# Side chains at the interface of a minibinder and an Hpt domain

The target is an Hpt domain-containing protein from Candidatus Binatus sp. Its binding site is largely helical, pairing a stretch of aspartates and leucines with a surface of glycines, serine and tyrosine bordered by charged residues.

Target sequence: MPDRVIVEVDEDLSDLIPGFMAHKRADINTIFDAVTRRDYAEIGRIAHRVKGEGGSYGFDAMTEIGRSLEHAAATRDDGAVTTLARQLLSYLDRVEVVFQPAKD

Starting minibinder, 76 residues: MTIDEVFELVETLNDSGLSLADIKRLLRAMQRRGAFKKIRANAEKGTAILTDMNGDTKEFTMPKSNAKKLEEILKL

Modelled complex:
């Protein structure tokens, strides 16, 4: 089995995590569909959201993948979009969220 | 991170269905992680001030409606 990727999240966000993770998986499916339709505007919009929400929750690898996806969409690079979407899916499959108390 | 980037993030999160209170929790968590030191808004003046982790401040002028949304979030 692939090694887990530990993401430490503020426990104040614990109730938001299941919906966030489910929404990101749905976003990946939408990206795969959008590639077949060559809808780069939709891919770019989703990638922008992935980048921002990754940063908000502290999923740093997601932010980096989202930034790269946004660029790939802007340059209409189908191969890069597909590769990055697979990387995001693999990342989500490997993430283990560890909640920690808020520090001062 | 610029104030425009913070505001754009808030709008992105609101579009995903999060309440203003949920967005406030995310901003607090970002602050605790060191993404920024402090942010303040003044709806009456239409301004916001961002303090980065180096202590440097930057003041931005924005539409009063945007400043009001940000002020509302920071109050929660």
């Amino acid at each position: 089995m692939p090694d887990r990727v530990i993401v430490e999240v503020d426990e104040d966000l614990s109730d938001l995590i299941p919906g966030f993770m489910a929404h990101k998986r749905a976003d990946i499916n939408t990206i795969f569909d959008a590639v077949t339709r060559r809808d780069y505007a939709e891919i770019g919009r989703i990638a922008h959201r992935v980048k921002g929400e990754g940063g908000s929750y502290g999923f740093d690898a997601m932010t980096e993948i989202g930034r790269s996806l946004e660029h790939a969409a802007a340059t209409r690079d189908d191969g890069a979009v597909t590769t990055l979407a697979r990387q995001l899916l693999s990342y989500l499959d490997r993430v283990e969220v560890v909640f920690q108390p808020a520090k001062d | 991170m610029t104030i425009d980037e913070v505001f754009e993030l808030v709008e992105t999160l609101n579009d995903s269905g999060l309440s203003l209170a949920d967005i406030k929790r995310l901003l607090r968590a970002m602050q605790r992680r060191g993404a920024f030191k402090k942010i303040r808004a003044n709806a009456e003046k239409g301004t916001a001030i961002l303090t980065d982790m180096n202590g440097d401040t930057k003041e931005f002028t924005m539409p009063k409606s945007n400043a009001k949304k940000l002020e509302e979030i920071l109050k929660l």

Nothing here is measured experimentally; both structures and binding effects are computational predictions. Each mutant of the binder is built from and compared with the baseline, the best design so far.

## Helix 2 and its surroundings

Binder Ala29, in helix 2, rests against target Asp10 and Leu13. How does Ala29Lys change affinity for the target?

Result: It probably lowers it. No reliable binding arrangement emerges, perhaps because a long, charged lysine cannot fit where a methyl group sits.

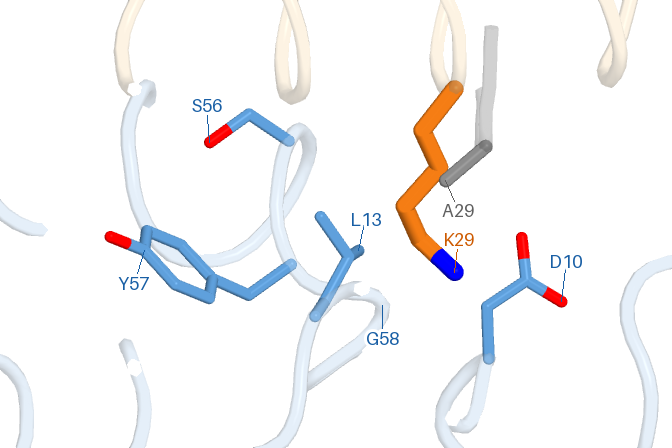
Ala29Lys near target Asp10 and Leu13, with the old side chain gray, the new one orange and target residues blue. Dashes in these pictures mark polar contacts in a single prediction; some don't hold up in repeat predictions, and the text doesn't count them.

Binder Glu8, in helix 1, hydrogen-bonds to target His48, and binder Arg33, in helix 2, to the backbone of target Gly55 and Ser56. Should Glu8Tyr with Arg33Leu be considered a gain-of-binding mutant?

Result: No, it is predicted to lose binding. Its placement on the target is uncertain. Leucine cannot replace arginine's side-chain hydrogen bonds, though either mutation could be responsible.

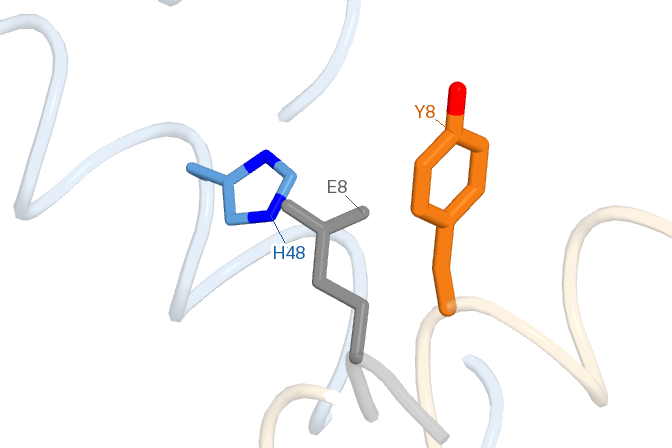
Glu8Tyr beside target His48, with the mutant laid onto the baseline's pose.

Binder Leu18, in a loop, only grazes target Tyr57. Would Leu18Val hurt how this binder sticks to the target?

Result: No, no real effect is expected. The shorter valine has no lasting target contact, suggesting that the original touch matters little.

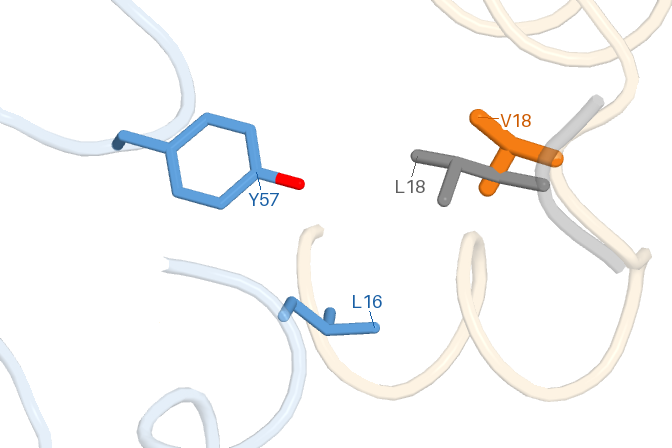
Leu18Val with target Leu16 and Tyr57.

Binder Leu26, in helix 2, nestles against target Leu13, Ser56 and Tyr57. What does Leu26Tyr do to affinity?

Result: It is predicted to lower it. The complex cannot be modelled with confidence; a bulky aromatic ring may overfill a space that suits leucine.

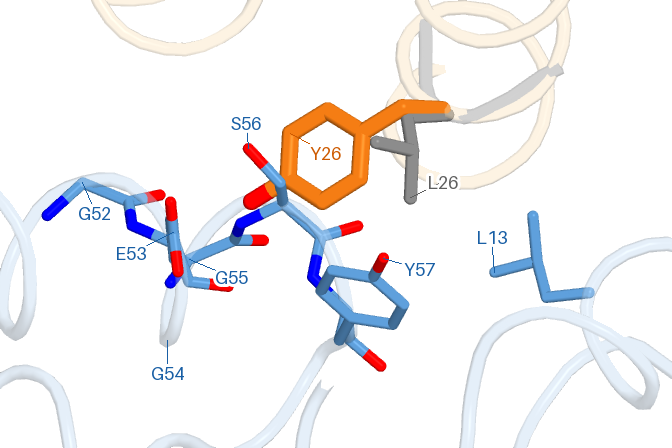
Leu26Tyr laid onto the baseline's pose, near target Leu13, Ser56 and Tyr57.

Arg33Val replaces the binder side chain that bonds to the backbone of target Gly55 and Ser56. Does it count as a gain of binding?

Result: No, modelled binding weakens. No dependable pose is found, plausibly because valine has neither arginine's reach nor its hydrogen-bond donors.

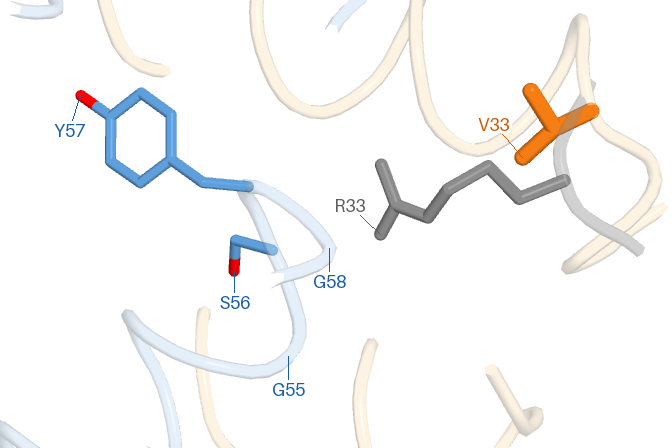
Arg33Val beside target Gly55 and Ser56.

## The polar borders of the site

Binder Thr12, in helix 1, leans on target Arg49. Would Thr12His weaken the binder's hold?

Result: No, predicted binding stays about the same. Histidine makes no steady target contact, while binder Met1 now touches target Gly55. The threonine contact may be minor, or its loss offset.

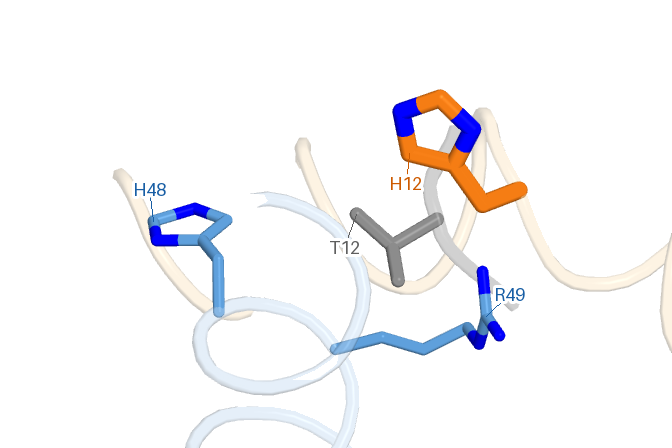
Thr12His with target His48 and Arg49.

Binder Arg25, in helix 2, hydrogen-bonds to the target's Asp12 backbone, forms a salt bridge with its Asp15 and lies against its Leu16. How does Arg25Tyr change affinity?

Result: Computed affinity drops. The binder has no convincing placement, and losing a positive charge beside this acidic stretch is a likely reason.

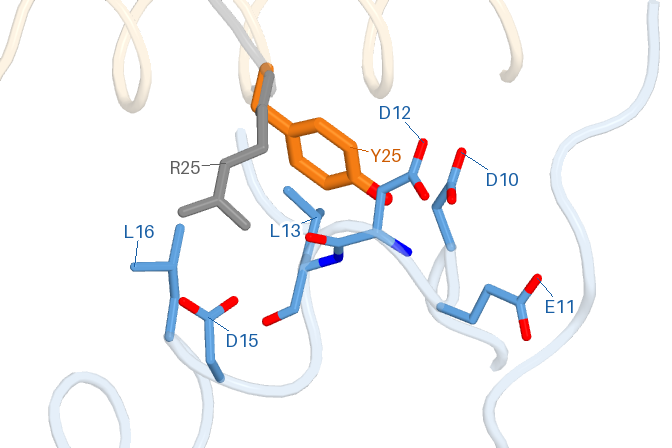
Arg25Tyr laid onto the baseline's pose, near target Asp12, Asp15 and Leu16.

Glu8His changes the binder's hydrogen-bond partner for target His48. Should it be considered a gain-of-binding mutant?

Result: No, the predicted effect is neutral. The new ring lies against target His48, and binder Met1 meets target Gly55. Packing may stand in for the hydrogen bond.

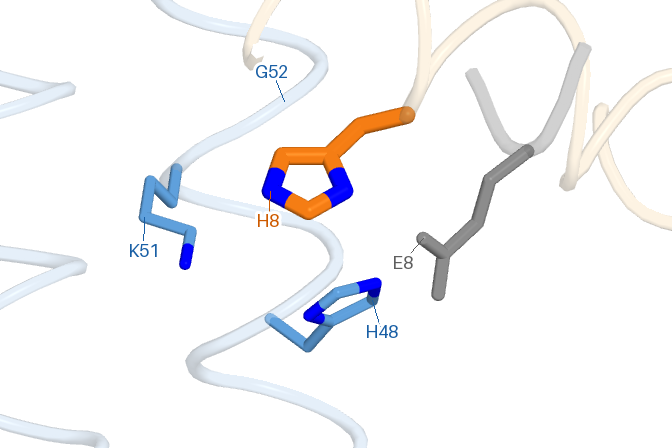
Glu8His near target His48, Lys51 and Gly52.

Binder Arg25 engages target Asp12, Asp15 and Leu16, while binder Leu26 covers target Leu13, Ser56 and Tyr57. Would Arg25Lys with Leu26Ala hurt binding?

Result: Yes, it is predicted to hurt. No trustworthy pose remains. Lysine keeps the charge whereas alanine gives up much nonpolar surface, making Leu26Ala the likelier cause, though the pair cannot establish that.

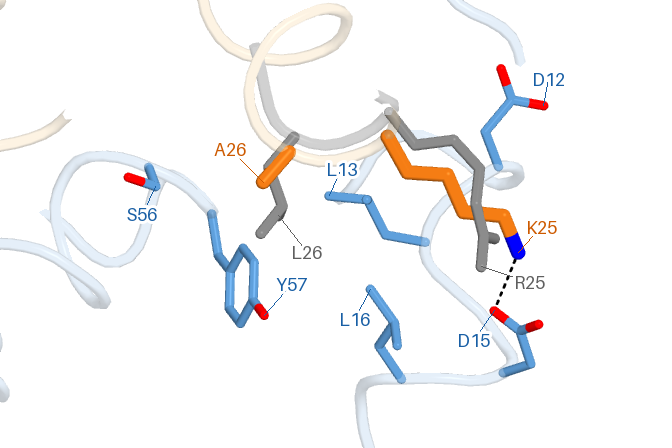
Arg25Lys and Leu26Ala near target Leu13, Asp15, Leu16 and Tyr57.

Arg33Tyr puts a ring where the binder's arginine reaches the backbone of target Gly55 and Ser56. How does affinity respond?

Result: It is expected to fall. The bound arrangement is unresolved; a hydroxyl on a rigid ring probably cannot reproduce the hydrogen bonds of a flexible arginine.

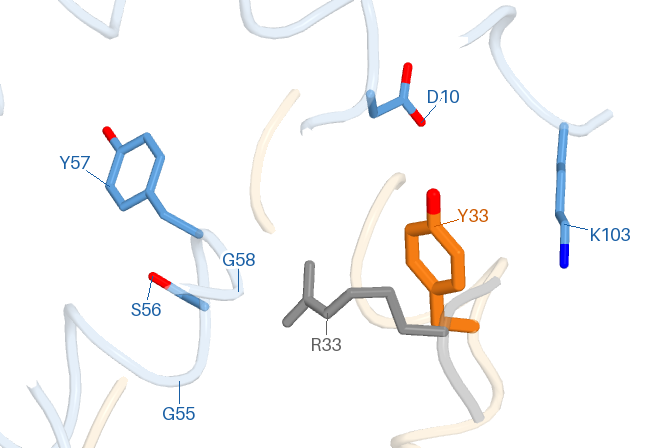
Arg33Tyr near target Gly55, Ser56 and Tyr57.

## The glycine-rich surface and its outskirts

In helix 2, binder Ala29 touches target Asp10 and Leu13, and binder Met30 touches target Ser56. Is Ala29Met with Met30Glu a gain-of-binding mutant?

Result: No, it loses binding in the prediction. It lacks a well-defined pose. Crowding at position 29 or a partly buried charge at 30 could each explain this.

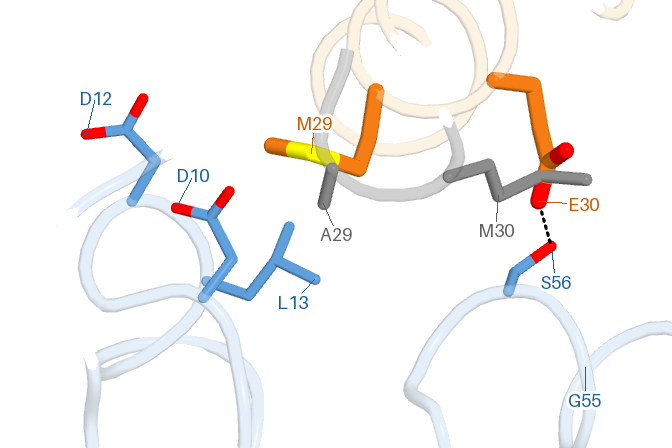
Ala29Met and Met30Glu near target Asp10, Leu13 and Ser56.

The baseline is still the starting design, whose Leu9, in helix 1, sits on target Gly52. Would Leu9Ile hurt how the binder sticks?

Result: No, it is predicted to help greatly, and this mutant becomes the baseline. Isoleucine covers target Gly52, Gly55 and Ser56. Binder Glu5 gains a salt bridge with target Arg67, and binder Arg32 a hydrogen bond to the backbone of target Lys103. Glycines leave a helix's backbone exposed, and isoleucine, branching closer to its own main chain, may fit that shallow surface better.

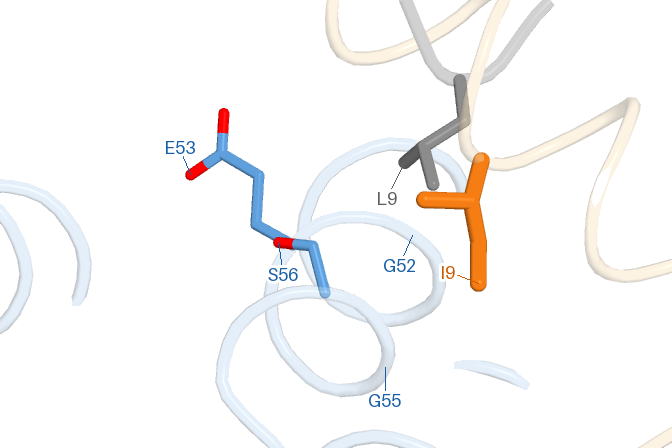
Leu9Ile with target Gly52, Gly55 and Ser56.

Binder Ile3, in helix 1, has no regular contact with the target. How does Ile3Leu change affinity?

Result: It probably leaves it unchanged. Leucine makes no steady contact either, consistent with a conservative swap outside the interface.

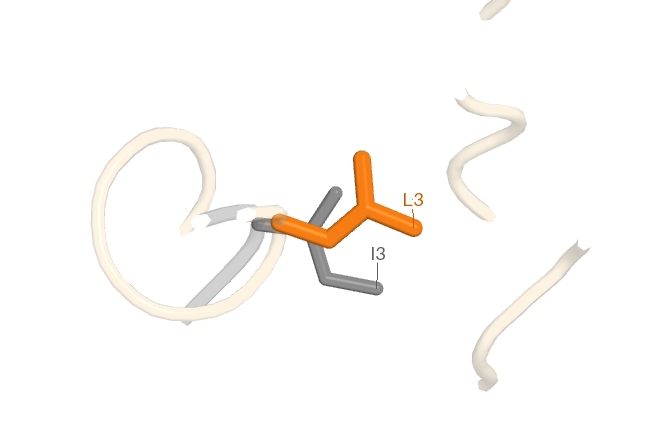
Ile3Leu, with no target residue close enough to draw.

Binder Ser16, in helix 1, just brushes target Glu53 in this baseline. Should Ser16Asn be considered a gain-of-binding mutant?

Result: No, it is predicted to lose binding. Asparagine hydrogen-bonds to target His23 and Glu53, and binder Glu8 and Thr12 gain contacts with target His48 and Glu53, respectively. However, the salt bridges from binder Glu5 and Glu8 to target Arg67 and Lys51 disappear, binder Ile9 leaves target Gly55, and binder Asp22 nears the like-charged target Asp15. The new bonds seem to come at the cost of the wider fit.

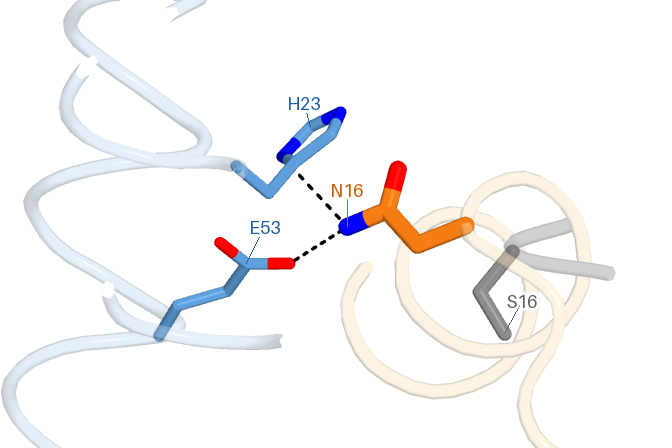
Ser16Asn beside target His23 and Glu53, with the old binder laid onto the new pose.

Binder Met30 lies against target Ser56. Would Met30Tyr weaken the binder's hold?

Result: Yes, it is predicted to hurt badly. No credible complex emerges, possibly because a stiff ring cannot settle where flexible methionine does.

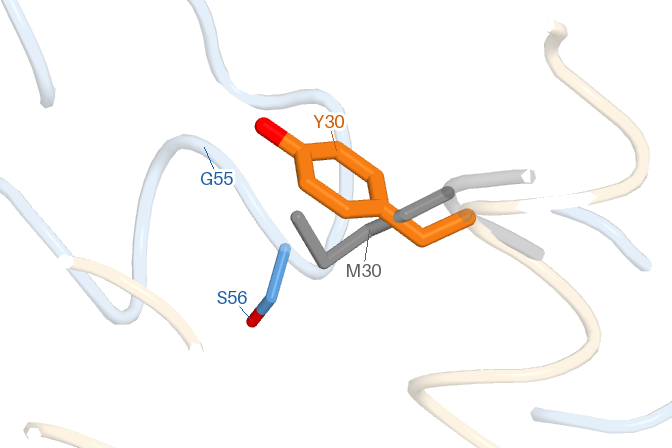
Met30Tyr near target Gly55 and Ser56.

## The contact faces of helices 1 and 2

Binder Asn14, in helix 1, has no steady target partner, while binder Arg25 meets target Asp12, Asp15 and Leu16. How does Asn14Leu with Arg25Lys change affinity?

Result: Predicted affinity rises, and both mutations join the baseline. Lysine keeps only the salt bridge with target Asp15, and binder Leu26 now reaches target Leu16. The slimmer lysine may make room for that packing, or leucine may stabilize helix 1; neither can be credited alone.

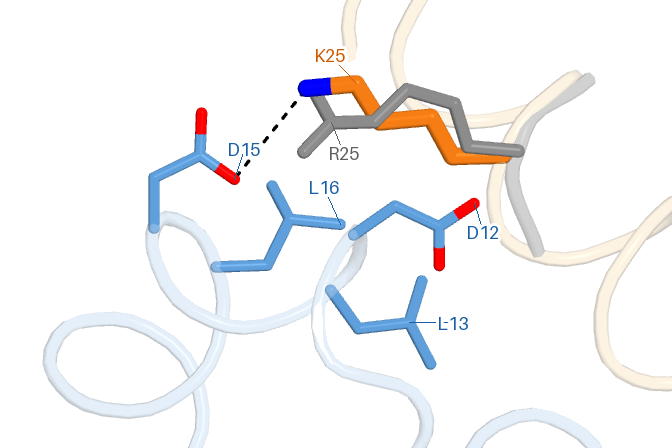
Arg25Lys near target Asp12, Asp15 and Leu16.

Binder Thr12 rests on target Arg49. Does Thr12Val count as a gain of binding?

Result: Yes, it gains modelled binding and becomes the baseline. Valine touches both target Arg49 and Gly52. Exchanging a hydroxyl for a methyl preserves the branched shape and probably suits the nonpolar parts of this surface.

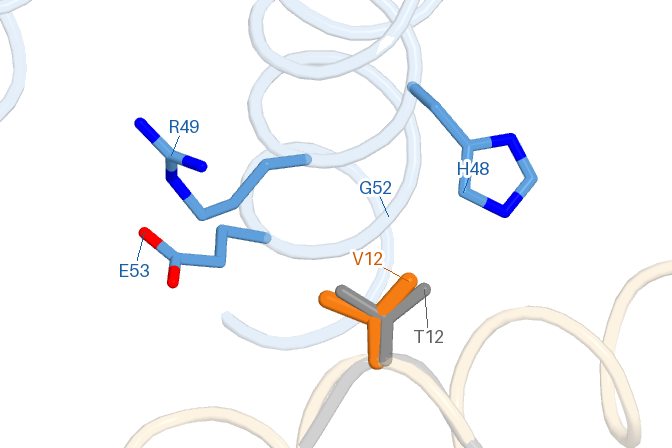
Thr12Val beside target Arg49 and Gly52.

In helix 2, binder Asp22 touches target Leu16, and binder Leu26 contacts target Leu13, Leu16, Ser56 and Tyr57. Would Asp22Glu with Leu26Ile hurt binding?

Result: Yes, it is expected to hurt, so the baseline stands. Glutamate still meets target Leu16 and binder Ala29 picks up target Asp10, but isoleucine loses target Leu13. That gap may explain the decline, although the two mutations are not separated.

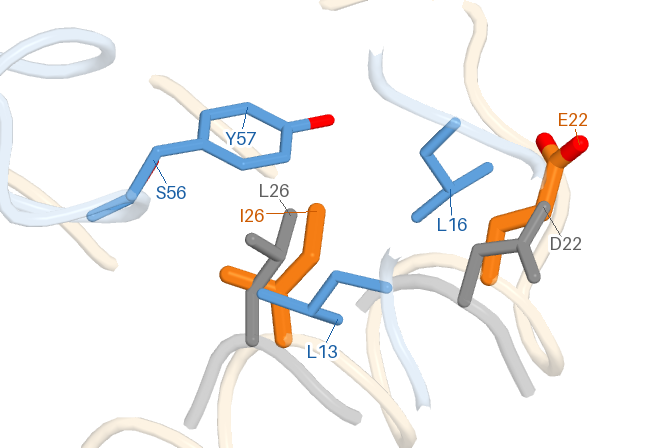
Leu26Ile and Asp22Glu with target Leu13, Leu16, Ser56 and Tyr57.

## The whole interface

The best design carries Leu9Ile, Thr12Val, Asn14Leu and Arg25Lys, and is predicted to bind far better than the start.

Final sequence: MTIDEVFEIVEVLLDSGLSLADIKKLLRAMQRRGAFKKIRANAEKGTAILTDMNGDTKEFTMPKSNAKKLEEILKL

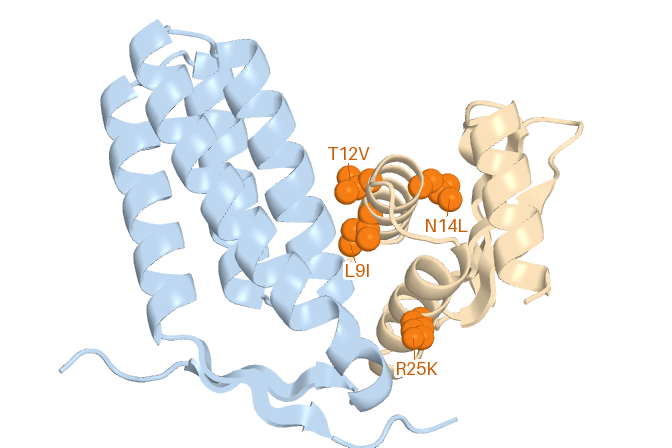
The final complex, with the target pale blue, the binder pale orange and side chains that differ from the start as orange spheres.

What does this target want from a binder? On helix 1, the predictions favor compact, branched, nonpolar side chains, Ile9 and Val12, around target Gly52. Beside them, binder Glu5 and Glu8 pair with target Arg67 and Lys51.

On helix 2, they favor Leu26 against the target's leucines and Tyr57, a small Ala29, a flexible Met30, and Arg33 for bonding to the backbone of target Gly55 and Ser56. Binder Arg32, never varied, pairs with target Asp10 and Asp12. A positive charge also seems preferable at binder position 25, although its salt bridge is not among the final design's contacts.

The predictions argue against tyrosine at binder positions 25, 26, 30 and 33, long side chains at 29, nonpolar replacements for Arg33, and added hydrogen bonds that cost existing packing and salt bridges.